# Reading a Helical Interface, One Mutation at a Time

The target is the flagellar hook capping protein from Thermoanaerobacteraceae.

Target sequence: MNVNTNYSVLPPSNQNKVTTKSKLGKDDFLMLLVTQLKNQDPLNPVDDKEFLAQLAQFSALEQMQNLNESFNSVKAIALIGKNVYATINDGNGNYKEVFGKVDAVYRENGQYFLKVKGLDIPLDAVRAVTE

Starting design, the first baseline: SDIGEAALEFLREQLVQLKALVKEMRDFVEETGNEAAKRKYEKGLREIDLLKQLIDALGEYIAQIGPAKRNPRKYKEAANRLIDVLLEIIRNS

Here is the predicted structure of the unmutated complex.
């Protein structure tokens, strides 16, 4: 018996599901919570504290991450052409001080980097900015 | 319950971190005058306000579903306030 339509048993791509779920999932979970709150019997409420706590925690965490990412983008772009002072780890547990003009900005693995004097400087290593 | 209190504690910790991020935004705007950064700072201020409201509304709601919670009017008021805050968070996202 070879009833083998792989569409019905294969899950969606994990990468696609995570991306779609994280953006749409928060608002969908919050609306589910709103619907549950509207429909509960005030005399006999179901104990949904765990569900409420979980949704609130996901909402706050995602909101913070989104704000932080958008600020890092604005911050990195605003530094192009500026002089920055930064302290970076040289990979051996030692620190180097770098001062120079930001020639370029790029993003890698969710982090922003500045190109300064040929070095790749993480955005969060910047300590000061001058014109 | 313990789960409800843990959630409130987590949100309070997030509020501290959000305030620190927004302070960093303010300092950057003051140093640079960057208008895009200013808009992010203003959005961050609104998010601080909404998170404060969520913490308060969730705390009041959790108090109304505990063992001493046999007042349907207070439950309904707390639930409605929590609904209003959640809807505002959705609108602001």
């Amino acid at each position: 018996m070879n009833v083998n339509t792989n569409y019905s048993v294969l899950p969606p791509s994990n990468q696609n599901k995570v991306t779609t779920k994280s953006k749409l999932g928060k608002d969908d979970f919050l609306m589910l919570l709103v619907t549950q709150l509207k429909n509960q019997d005030p005399l006999n409420p179901v104990d949904d504290k765990e569900f409420l706590a979980q949704l609130a925690q996901f909402s706050a965490l995602e909101q913070m991450q989104n704000l932080n990412e958008s600020f890092n983008s604005v911050k990195a772009i605003a530094l192009i052409g500026k002089n920055v002072y930064a302290t970076i780890n040289d990979g051996n547990g030692n620190y180097k001080e770098v001062f120079g003009k930001v020639d370029a900005v790029y993003r890698e693995n969710g982090q922003y980097f500045l190109k300064v004097k040929g070095l790749d400087i993480p955005l969060d290593a910047v300590r000061a900015v001058t014109e | 319950s313990d789960i409800g209190e843990a959630a409130l504690e987590f949100l309070r910790e997030q509020l501290v971190q959000l305030k620190a991020l927004v302070k960093e935004m303010r300092d950057f705007v003051e140093e640079t005058g960057n208008e895009a950064a200013k808009r992010k700072y203003e959005k961050g201020l609104r998010e601080i306000d909404l998170l404060k409201q969520l913490i308060d509304a969730l705390g009041e709601y959790i108090a109304q579903i505990g063992p001493a919670k046999r007042n349907p009017r207070k439950y309904k008021e707390a639930a409605n306030r929590l609904i209003d805050v959640l809807l505002e968070i959705i609108r602001n996202s």

Nothing here has been measured in the laboratory: the structures are computed models, and every effect described is a prediction.

## Q17A + L58Y

This variant of the starting design shortens Gln17 on the binder's helix 1 to alanine and enlarges Leu58 on helix 2 to tyrosine. The modelled interaction is about as strong as before, so the baseline stays. In the baseline, Gln17 only grazes the target's Met64, and Leu58 has a similarly loose contact with the target's Leu52. Both replacements settle more firmly against those same residues. Since both are light contacts at the outset, firming them up may simply add little.

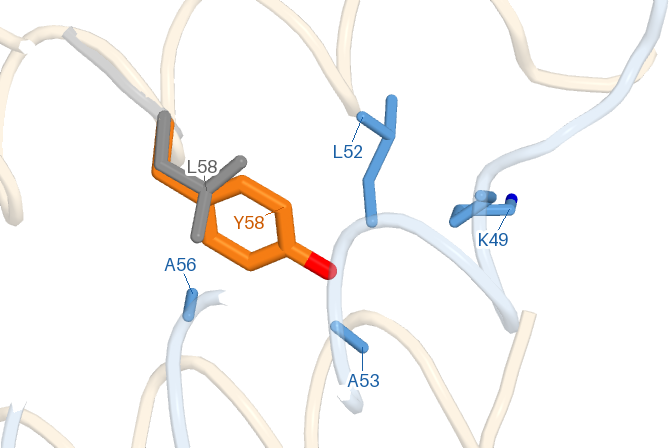
Close-up of L58Y with the target's Lys49, Leu52, Ala53 and Ala56; the old side chain is gray, the new one orange and the target's residues blue. The close-ups each come from a single predicted structure, whose polar contacts are dashed; the discussion ignores those that don't recur across predictions.

## S93R

Here the binder's last residue, Ser93, becomes arginine. The mutation is computed to be neutral, and the baseline is kept. Ser93 sits loosely near the target's Lys26 and Asp27; Arg93 forms a salt bridge with Asp27, a sensible pairing of opposite charges. Elsewhere, the binder's Leu11 no longer packs against the target's Ala56. One reading is that a charge pair at a flexible chain end is worth little overall.

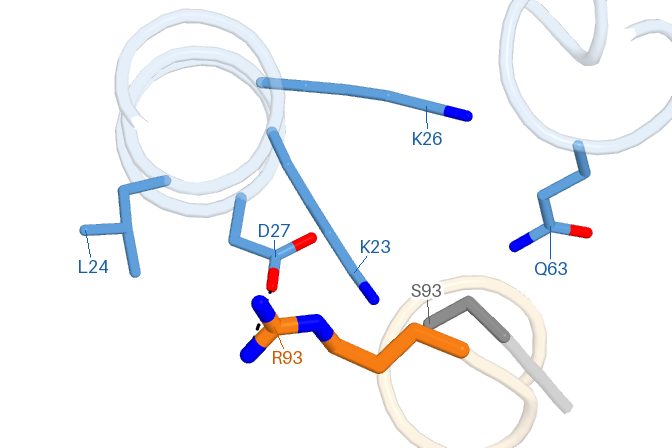
Close-up of S93R with the target's Lys23, Leu24, Lys26, Asp27 and Gln63.

## L21Y + Y75K

Two binder positions change together: Leu21 on helix 1 becomes tyrosine, and Tyr75 on helix 3 becomes lysine. The predicted binding strength hardly moves, and the baseline remains in place. Tyr21 keeps the packing of Leu21 on the target's Leu67 and Asn68 and adds a hydrogen bond to Asn68. At position 75, the tyrosine's hydrogen bond to the target's Gln40 and its packing on Pro42 and Pro45 give way to a salt bridge between the new lysine and the target's Asp48.

The binder's Tyr61 also gains a hydrogen bond to Asp48, and its Ile89 reaches the target's Leu30, while the binder's Glu24 loses its contacts with the target's Phe71 and Lys75. Gains and losses plausibly cancel, though the pair cannot be separated.

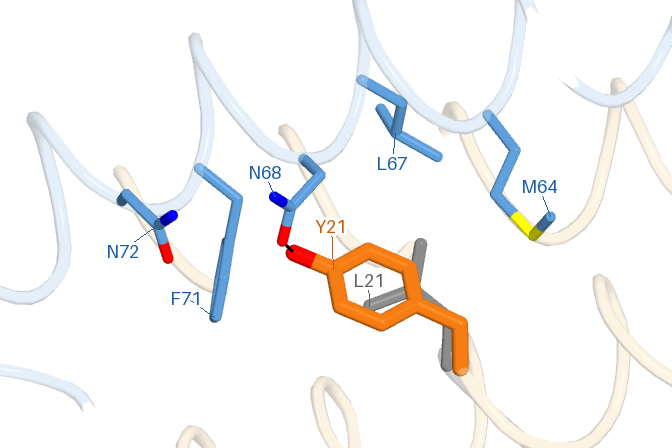
Close-up of L21Y with the target's Met64, Leu67, Asn68, Phe71 and Asn72.

## E24Y

Glu24, on the binder's helix 1, is replaced by tyrosine. The modelled interaction is essentially unchanged, and the baseline carries on. Glu24 packs against the target's Phe71 and makes a salt bridge with the target's Lys75. Tyr24 gives up that charge pairing but stays in touch with both residues, with a hydrogen bond to Lys75. An aromatic, polar side chain appears to be a fair substitute for a charged one here.

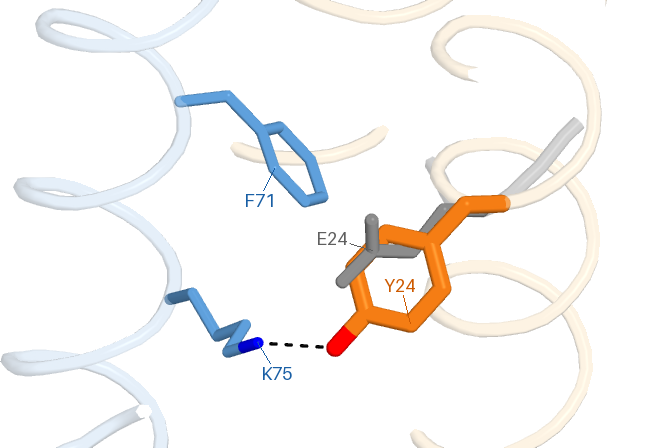
Close-up of E24Y with the target's Phe71 and Lys75.

## L18T + N34L

This variant turns Leu18 on the binder's helix 1 into threonine and Asn34, in the loop between helices 1 and 2, into leucine. It is computed to be neither favorable nor unfavorable, so the baseline does not change. Position 18 touches the target's Met64 and Leu67 only lightly, with either residue. Leu34 packs on the target's Ala78, where Asn34 made only loose contact, but the binder's Glu24 lets go of the target's Phe71 and Lys75. The new apolar contact is small, which may be why it does not show in the outcome.

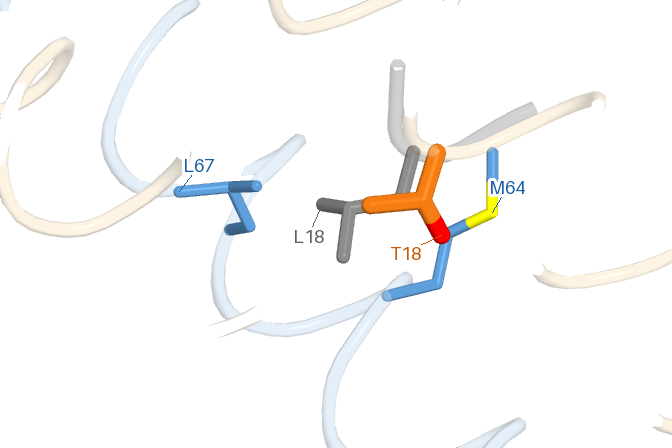
Close-up of L18T with the target's Met64 and Leu67.

## Y61F

Tyr61, on the binder's helix 2, loses only its hydroxyl group when it becomes phenylalanine. The predicted strength stays level, and the baseline is retained. Both side chains pack on the target's Leu37 and Leu52. Because Tyr61 makes no hydrogen bond to the target in this baseline, removing the hydroxyl probably takes away nothing that was in use; the aromatic ring does the work.

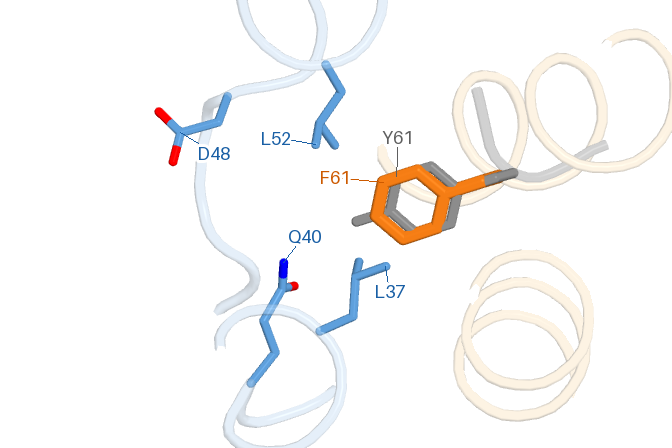
Close-up of Y61F with the target's Leu37, Gln40, Asp48 and Leu52.

## L18E

Position 18 on the binder's helix 1 is changed again, this time from leucine to glutamate and with no companion mutation. The modelled interaction is no stronger and no weaker, and the baseline stands. Glu18, like Leu18, only brushes the target's Met64 and Leu67. Swapping an apolar side chain for a charged one would be expected to hurt in a buried spot, so the lack of a response suggests that this position is not tightly enclosed.

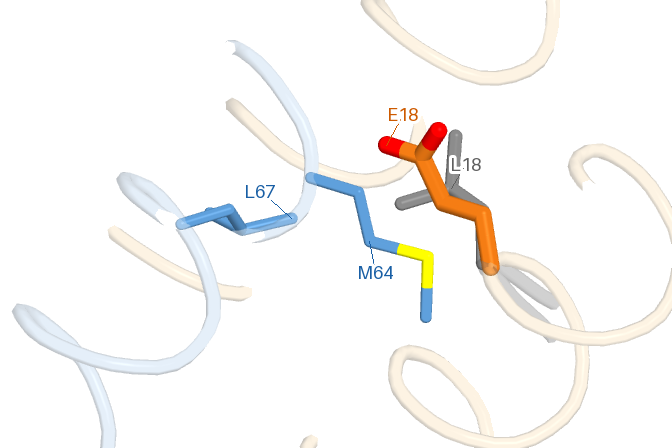
Close-up of L18E with the target's Met64 and Leu67.

## L21Q + I62V

Leu21 on the binder's helix 1 becomes glutamine, and Ile62 on helix 2 is trimmed to valine. Together they are computed to have no clear effect, leaving the baseline as it is. Leu21 packs on the target's Leu67 and Asn68, whereas Gln21 holds them only loosely. In partial exchange, Val62 packs on the target's Leu52, which Ile62 did not contact steadily, and the binder's Gln14 settles on the target's Met64. These new contacts may offset the weakened one at position 21.

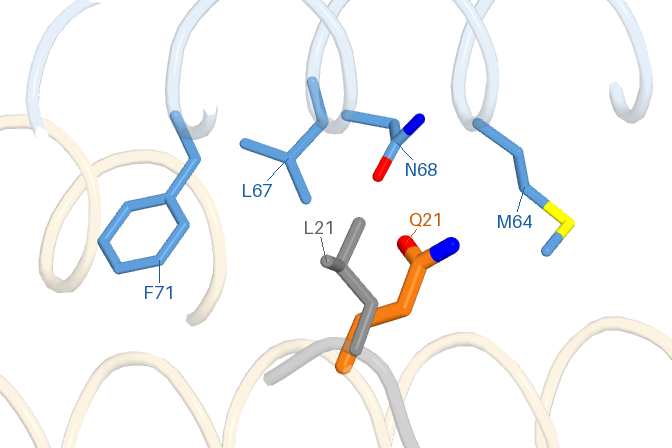
Close-up of L21Q with the target's Met64, Leu67, Asn68 and Phe71.

## A37M

Ala37, near the start of the binder's helix 2, grows into methionine. The predicted interaction ends up about where it began, and the baseline is not replaced. Met37 packs firmly on the target's Phe71 and Val74, which Ala37 barely reached. Yet the binder's Ala36 and Lys40 both lose their packing on Val74, and the salt bridge from the binder's Glu24 to the target's Lys75 disappears. The larger side chain seems to take over contacts its neighbors were already making.

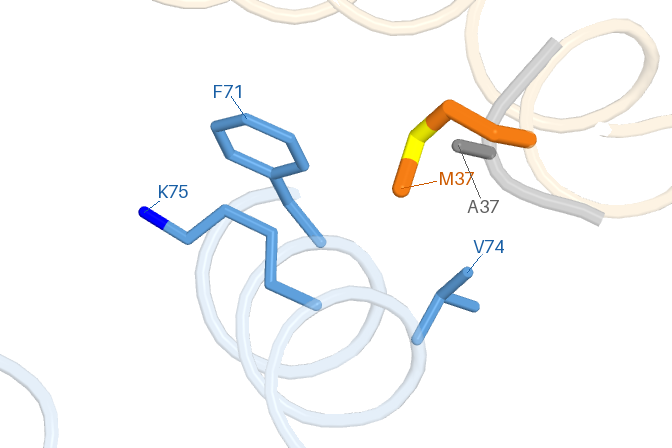
Close-up of A37M with the target's Phe71, Val74 and Lys75.

## K40V

Lys40, one turn further along the binder's helix 2, becomes valine. The modelled interaction gets stronger, and K40V is carried forward in the new baseline. Lys40 packs on the target's Ser70 and Val74; Val40 keeps Ser70 and exchanges Val74 for Phe71. A likely reason is polarity: an apolar side chain suits the neighborhood of Phe71 better than a charged one that finds no opposite charge there. At the far end of the binder, the backbone of Ser93 also gains a hydrogen bond to the target's Lys23.

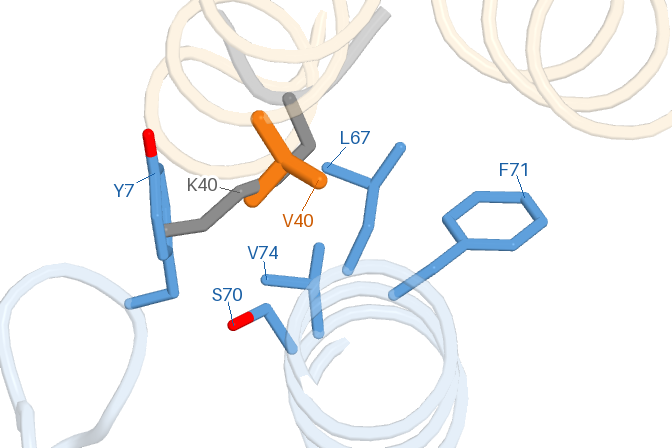
Close-up of K40V with the target's Tyr7, Leu67, Ser70, Phe71 and Val74.

## L18I

With Val40 in place, Leu18 on the binder's helix 1 is exchanged for its isomer isoleucine. The result is computed to be on a par with the baseline, which therefore stays. Leu18 now packs on the target's Met64, and Ile18 adds Leu67. The binder's Leu21 picks up Met64 and Phe71 as well, but its Lys43 and Glu47 both lose Leu67. Two apolar side chains of equal size would not be expected to differ much.

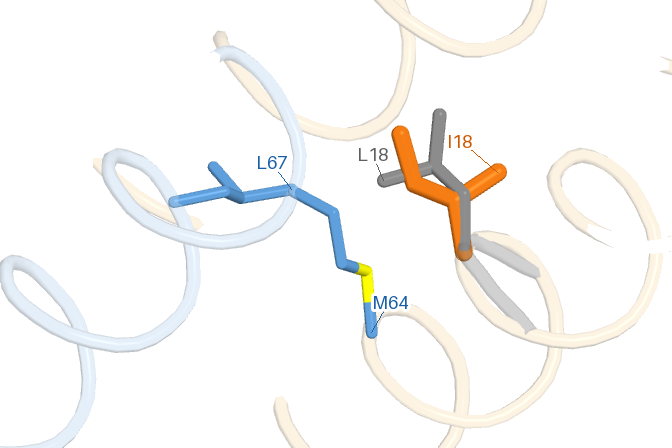
Close-up of L18I with the target's Met64 and Leu67.

## K69Y + Y75I

Lys69, in the loop before the binder's helix 3, becomes tyrosine, while Tyr75 on that helix becomes isoleucine. The predicted strength is again much the same, and neither mutation is kept. Residue 69 has no steady contact with the target before or after. Ile75 retains packing on the target's Pro45 but loses Pro42 and the hydrogen bond to Gln40.

Nearby, the binder's Tyr61 gains a hydrogen bond to the backbone of the target's Val46, Ile65 packs on Asp47, and Arg70 packs on Pro45. The hydrogen bond from Ser93 to Lys23 is lost. The new neighboring contacts may make up for what Tyr75 gave.

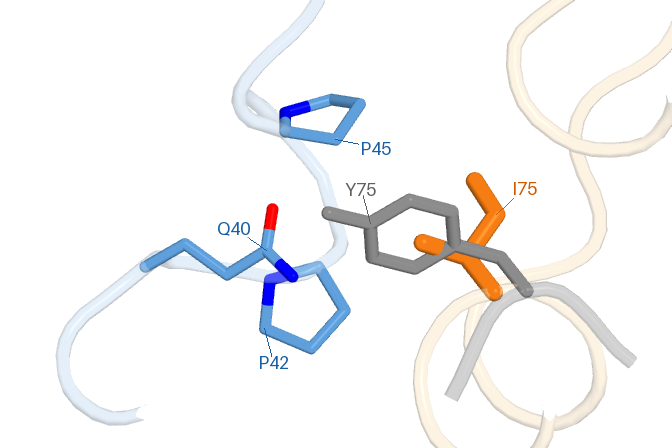
Close-up of Y75I with the target's Gln40, Pro42 and Pro45.

## V40L

Val40, on the binder's helix 2, is lengthened to leucine. This leaves the modelled interaction level with the baseline, and valine remains. Leu40 keeps the packing on the target's Ser70 and Phe71 and extends it to Leu67. Either apolar side chain appears to satisfy this site, with the extra bulk bringing no clear further benefit.

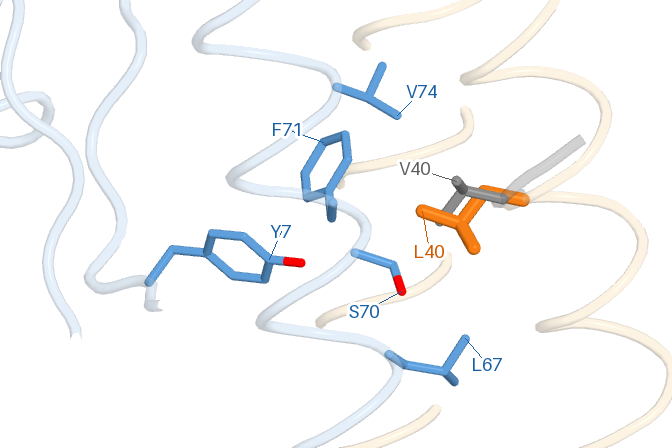
Close-up of V40L with the target's Tyr7, Leu67, Ser70, Phe71 and Val74.

## F10S + F28Y

Both mutations lie on the binder's helix 1: Phe10 becomes serine, and Phe28 becomes tyrosine. The pair is computed to be favorable, and both mutations enter the new baseline. Phe10 packs on the target's Gln57 and Leu61, while Ser10 has no steady contact at all. Tyr28 packs on the target's Phe71 and Lys75, just as Phe28 did.

Around them, the binder's Ile3 moves from the target's Glu50 to Leu52, Ala7 moves from Ala53 to Ala56, Leu11 gains Phe58, and Ile65 loses Lys49. These contacts do not explain the improvement, and the variant cannot say which mutation is responsible.

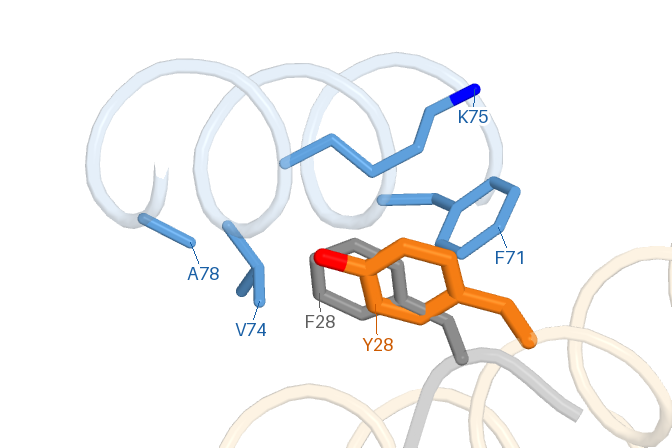
Close-up of F28Y with the target's Phe71, Val74, Lys75 and Ala78.

## G4A

Gly4, near the start of the binder's helix 1, gains a single methyl group as alanine. The predicted interaction strengthens, and G4A joins the baseline. Gly4 only skims the target's Leu52, while Ala4 packs on Lys49 and Glu50.

The whole binder also shifts its placement. Ser1 now forms a hydrogen bond with the target's Glu50 and packs on it, as does Ile3 by packing alone, while Ile3, Ala7 and Leu11 give up Leu52, Ala56 and Phe58 respectively. The added methyl offers a little more surface for contact, but the shift makes it hard to say how much that matters by itself.

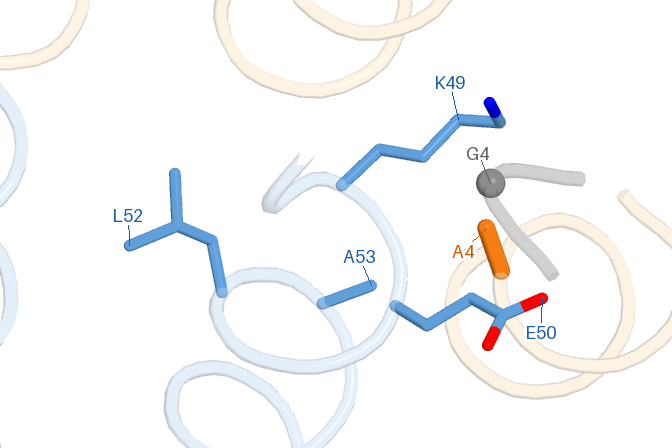
Close-up of G4A with the target's Lys49, Glu50, Leu52 and Ala53.

## L87Y

Leu87, on the binder's helix 3, is replaced by tyrosine. The modelled strength does not clearly change, and leucine is kept. Leu87 packs on the target's Val34; Tyr87 holds that contact, adds packing on Met31 and forms a hydrogen bond to Lys38. The contacts alone would suggest a gain, and they do not show why none is predicted.

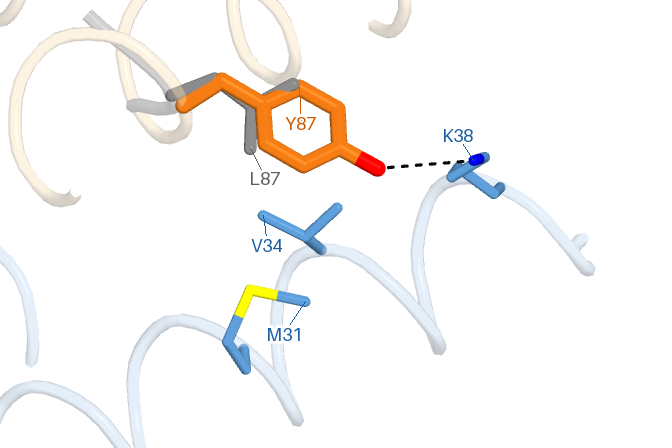
Close-up of L87Y with the target's Met31, Val34 and Lys38.

## L21Q + Y28N

Two helix 1 residues of the binder change at once: Leu21 to glutamine and Tyr28 to asparagine. The modelled interaction becomes far weaker, and the baseline is left untouched. Gln21 trades packing on the target's Asn68 for packing on Met64 and a hydrogen bond to that residue's backbone. Asn28 still touches Phe71 and Lys75, but without an aromatic ring. At the start of helix 1, Ser1 and Ile3 lose their contacts with Glu50.

L21Q was roughly neutral earlier, alongside I62V and in a different baseline. That casts some suspicion on Y28N, though no variant isolates it, and the listed contacts do not account for so large a drop.

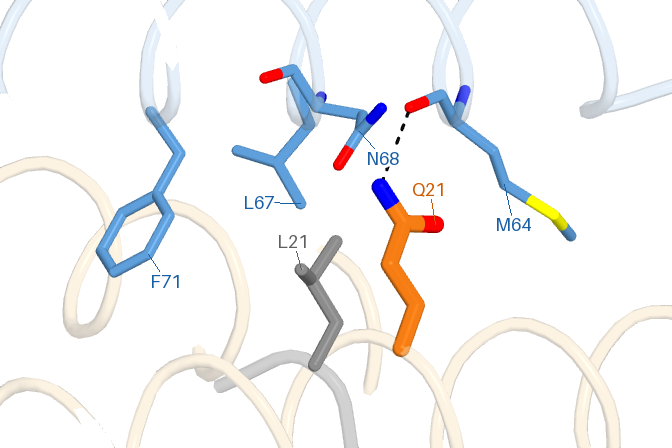
Close-up of L21Q with the target's Met64, Leu67, Asn68 and Phe71.

## The Final Design

The best design carries G4A, F10S, F28Y and K40V, and its predicted interaction is far stronger than that of the starting design.

Final sequence: SDIAEAALESLREQLVQLKALVKEMRDYVEETGNEAAKRVYEKGLREIDLLKQLIDALGEYIAQIGPAKRNPRKYKEAANRLIDVLLEIIRNS

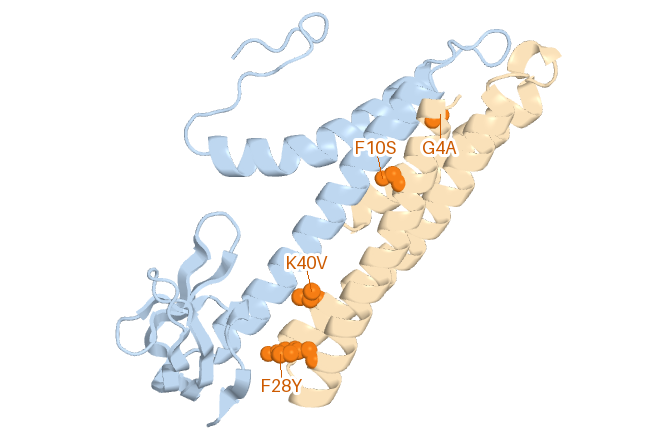
The whole final complex, with the target in pale blue, the binder in pale orange and the side chains that differ from the start as orange spheres.

## What This Target Wants from a Binder

The predictions favor a binder that lays three helices along a largely apolar surface. On helix 1, Ala4 and Ala7 fit beside the target's Lys49, Glu50 and Ala53, and Leu11 and Gln14 cover the stretch from Ala56 to Met64. Met25 and Tyr28 then meet Phe71. On helix 3, Leu82, Ile83, Leu86, Leu87 and Ile90 pack along the target from Leu30 to Lys38. Most of these apolar residues are never varied, so their importance is inferred from contacts alone.

The clearest lesson is at position 40, where an apolar side chain, valine or leucine, is favored over lysine beside Phe71. At position 4, alanine is favored over glycine. At position 28, an aromatic residue looks prudent and asparagine looks risky, but both tyrosine and asparagine were tried only with a partner mutation. Serine at position 10 carries the same doubt; in the final model it does form a hydrogen bond with the target's Gln57.

Other positions are forgiving. Position 18 accepts leucine, isoleucine, threonine or glutamate, and position 61 accepts tyrosine or phenylalanine. Position 24 accepts glutamate or tyrosine near Lys75. Position 75 tolerates tyrosine, lysine or isoleucine, at least in the combinations tried.

What to avoid follows from this: leaving a charged side chain against Phe71 without a partner, and giving up the aromatic ring at position 28 without testing that change alone. It is also unwise to count contacts as gains in themselves, since added salt bridges, hydrogen bonds and packing often leave the predicted strength unchanged.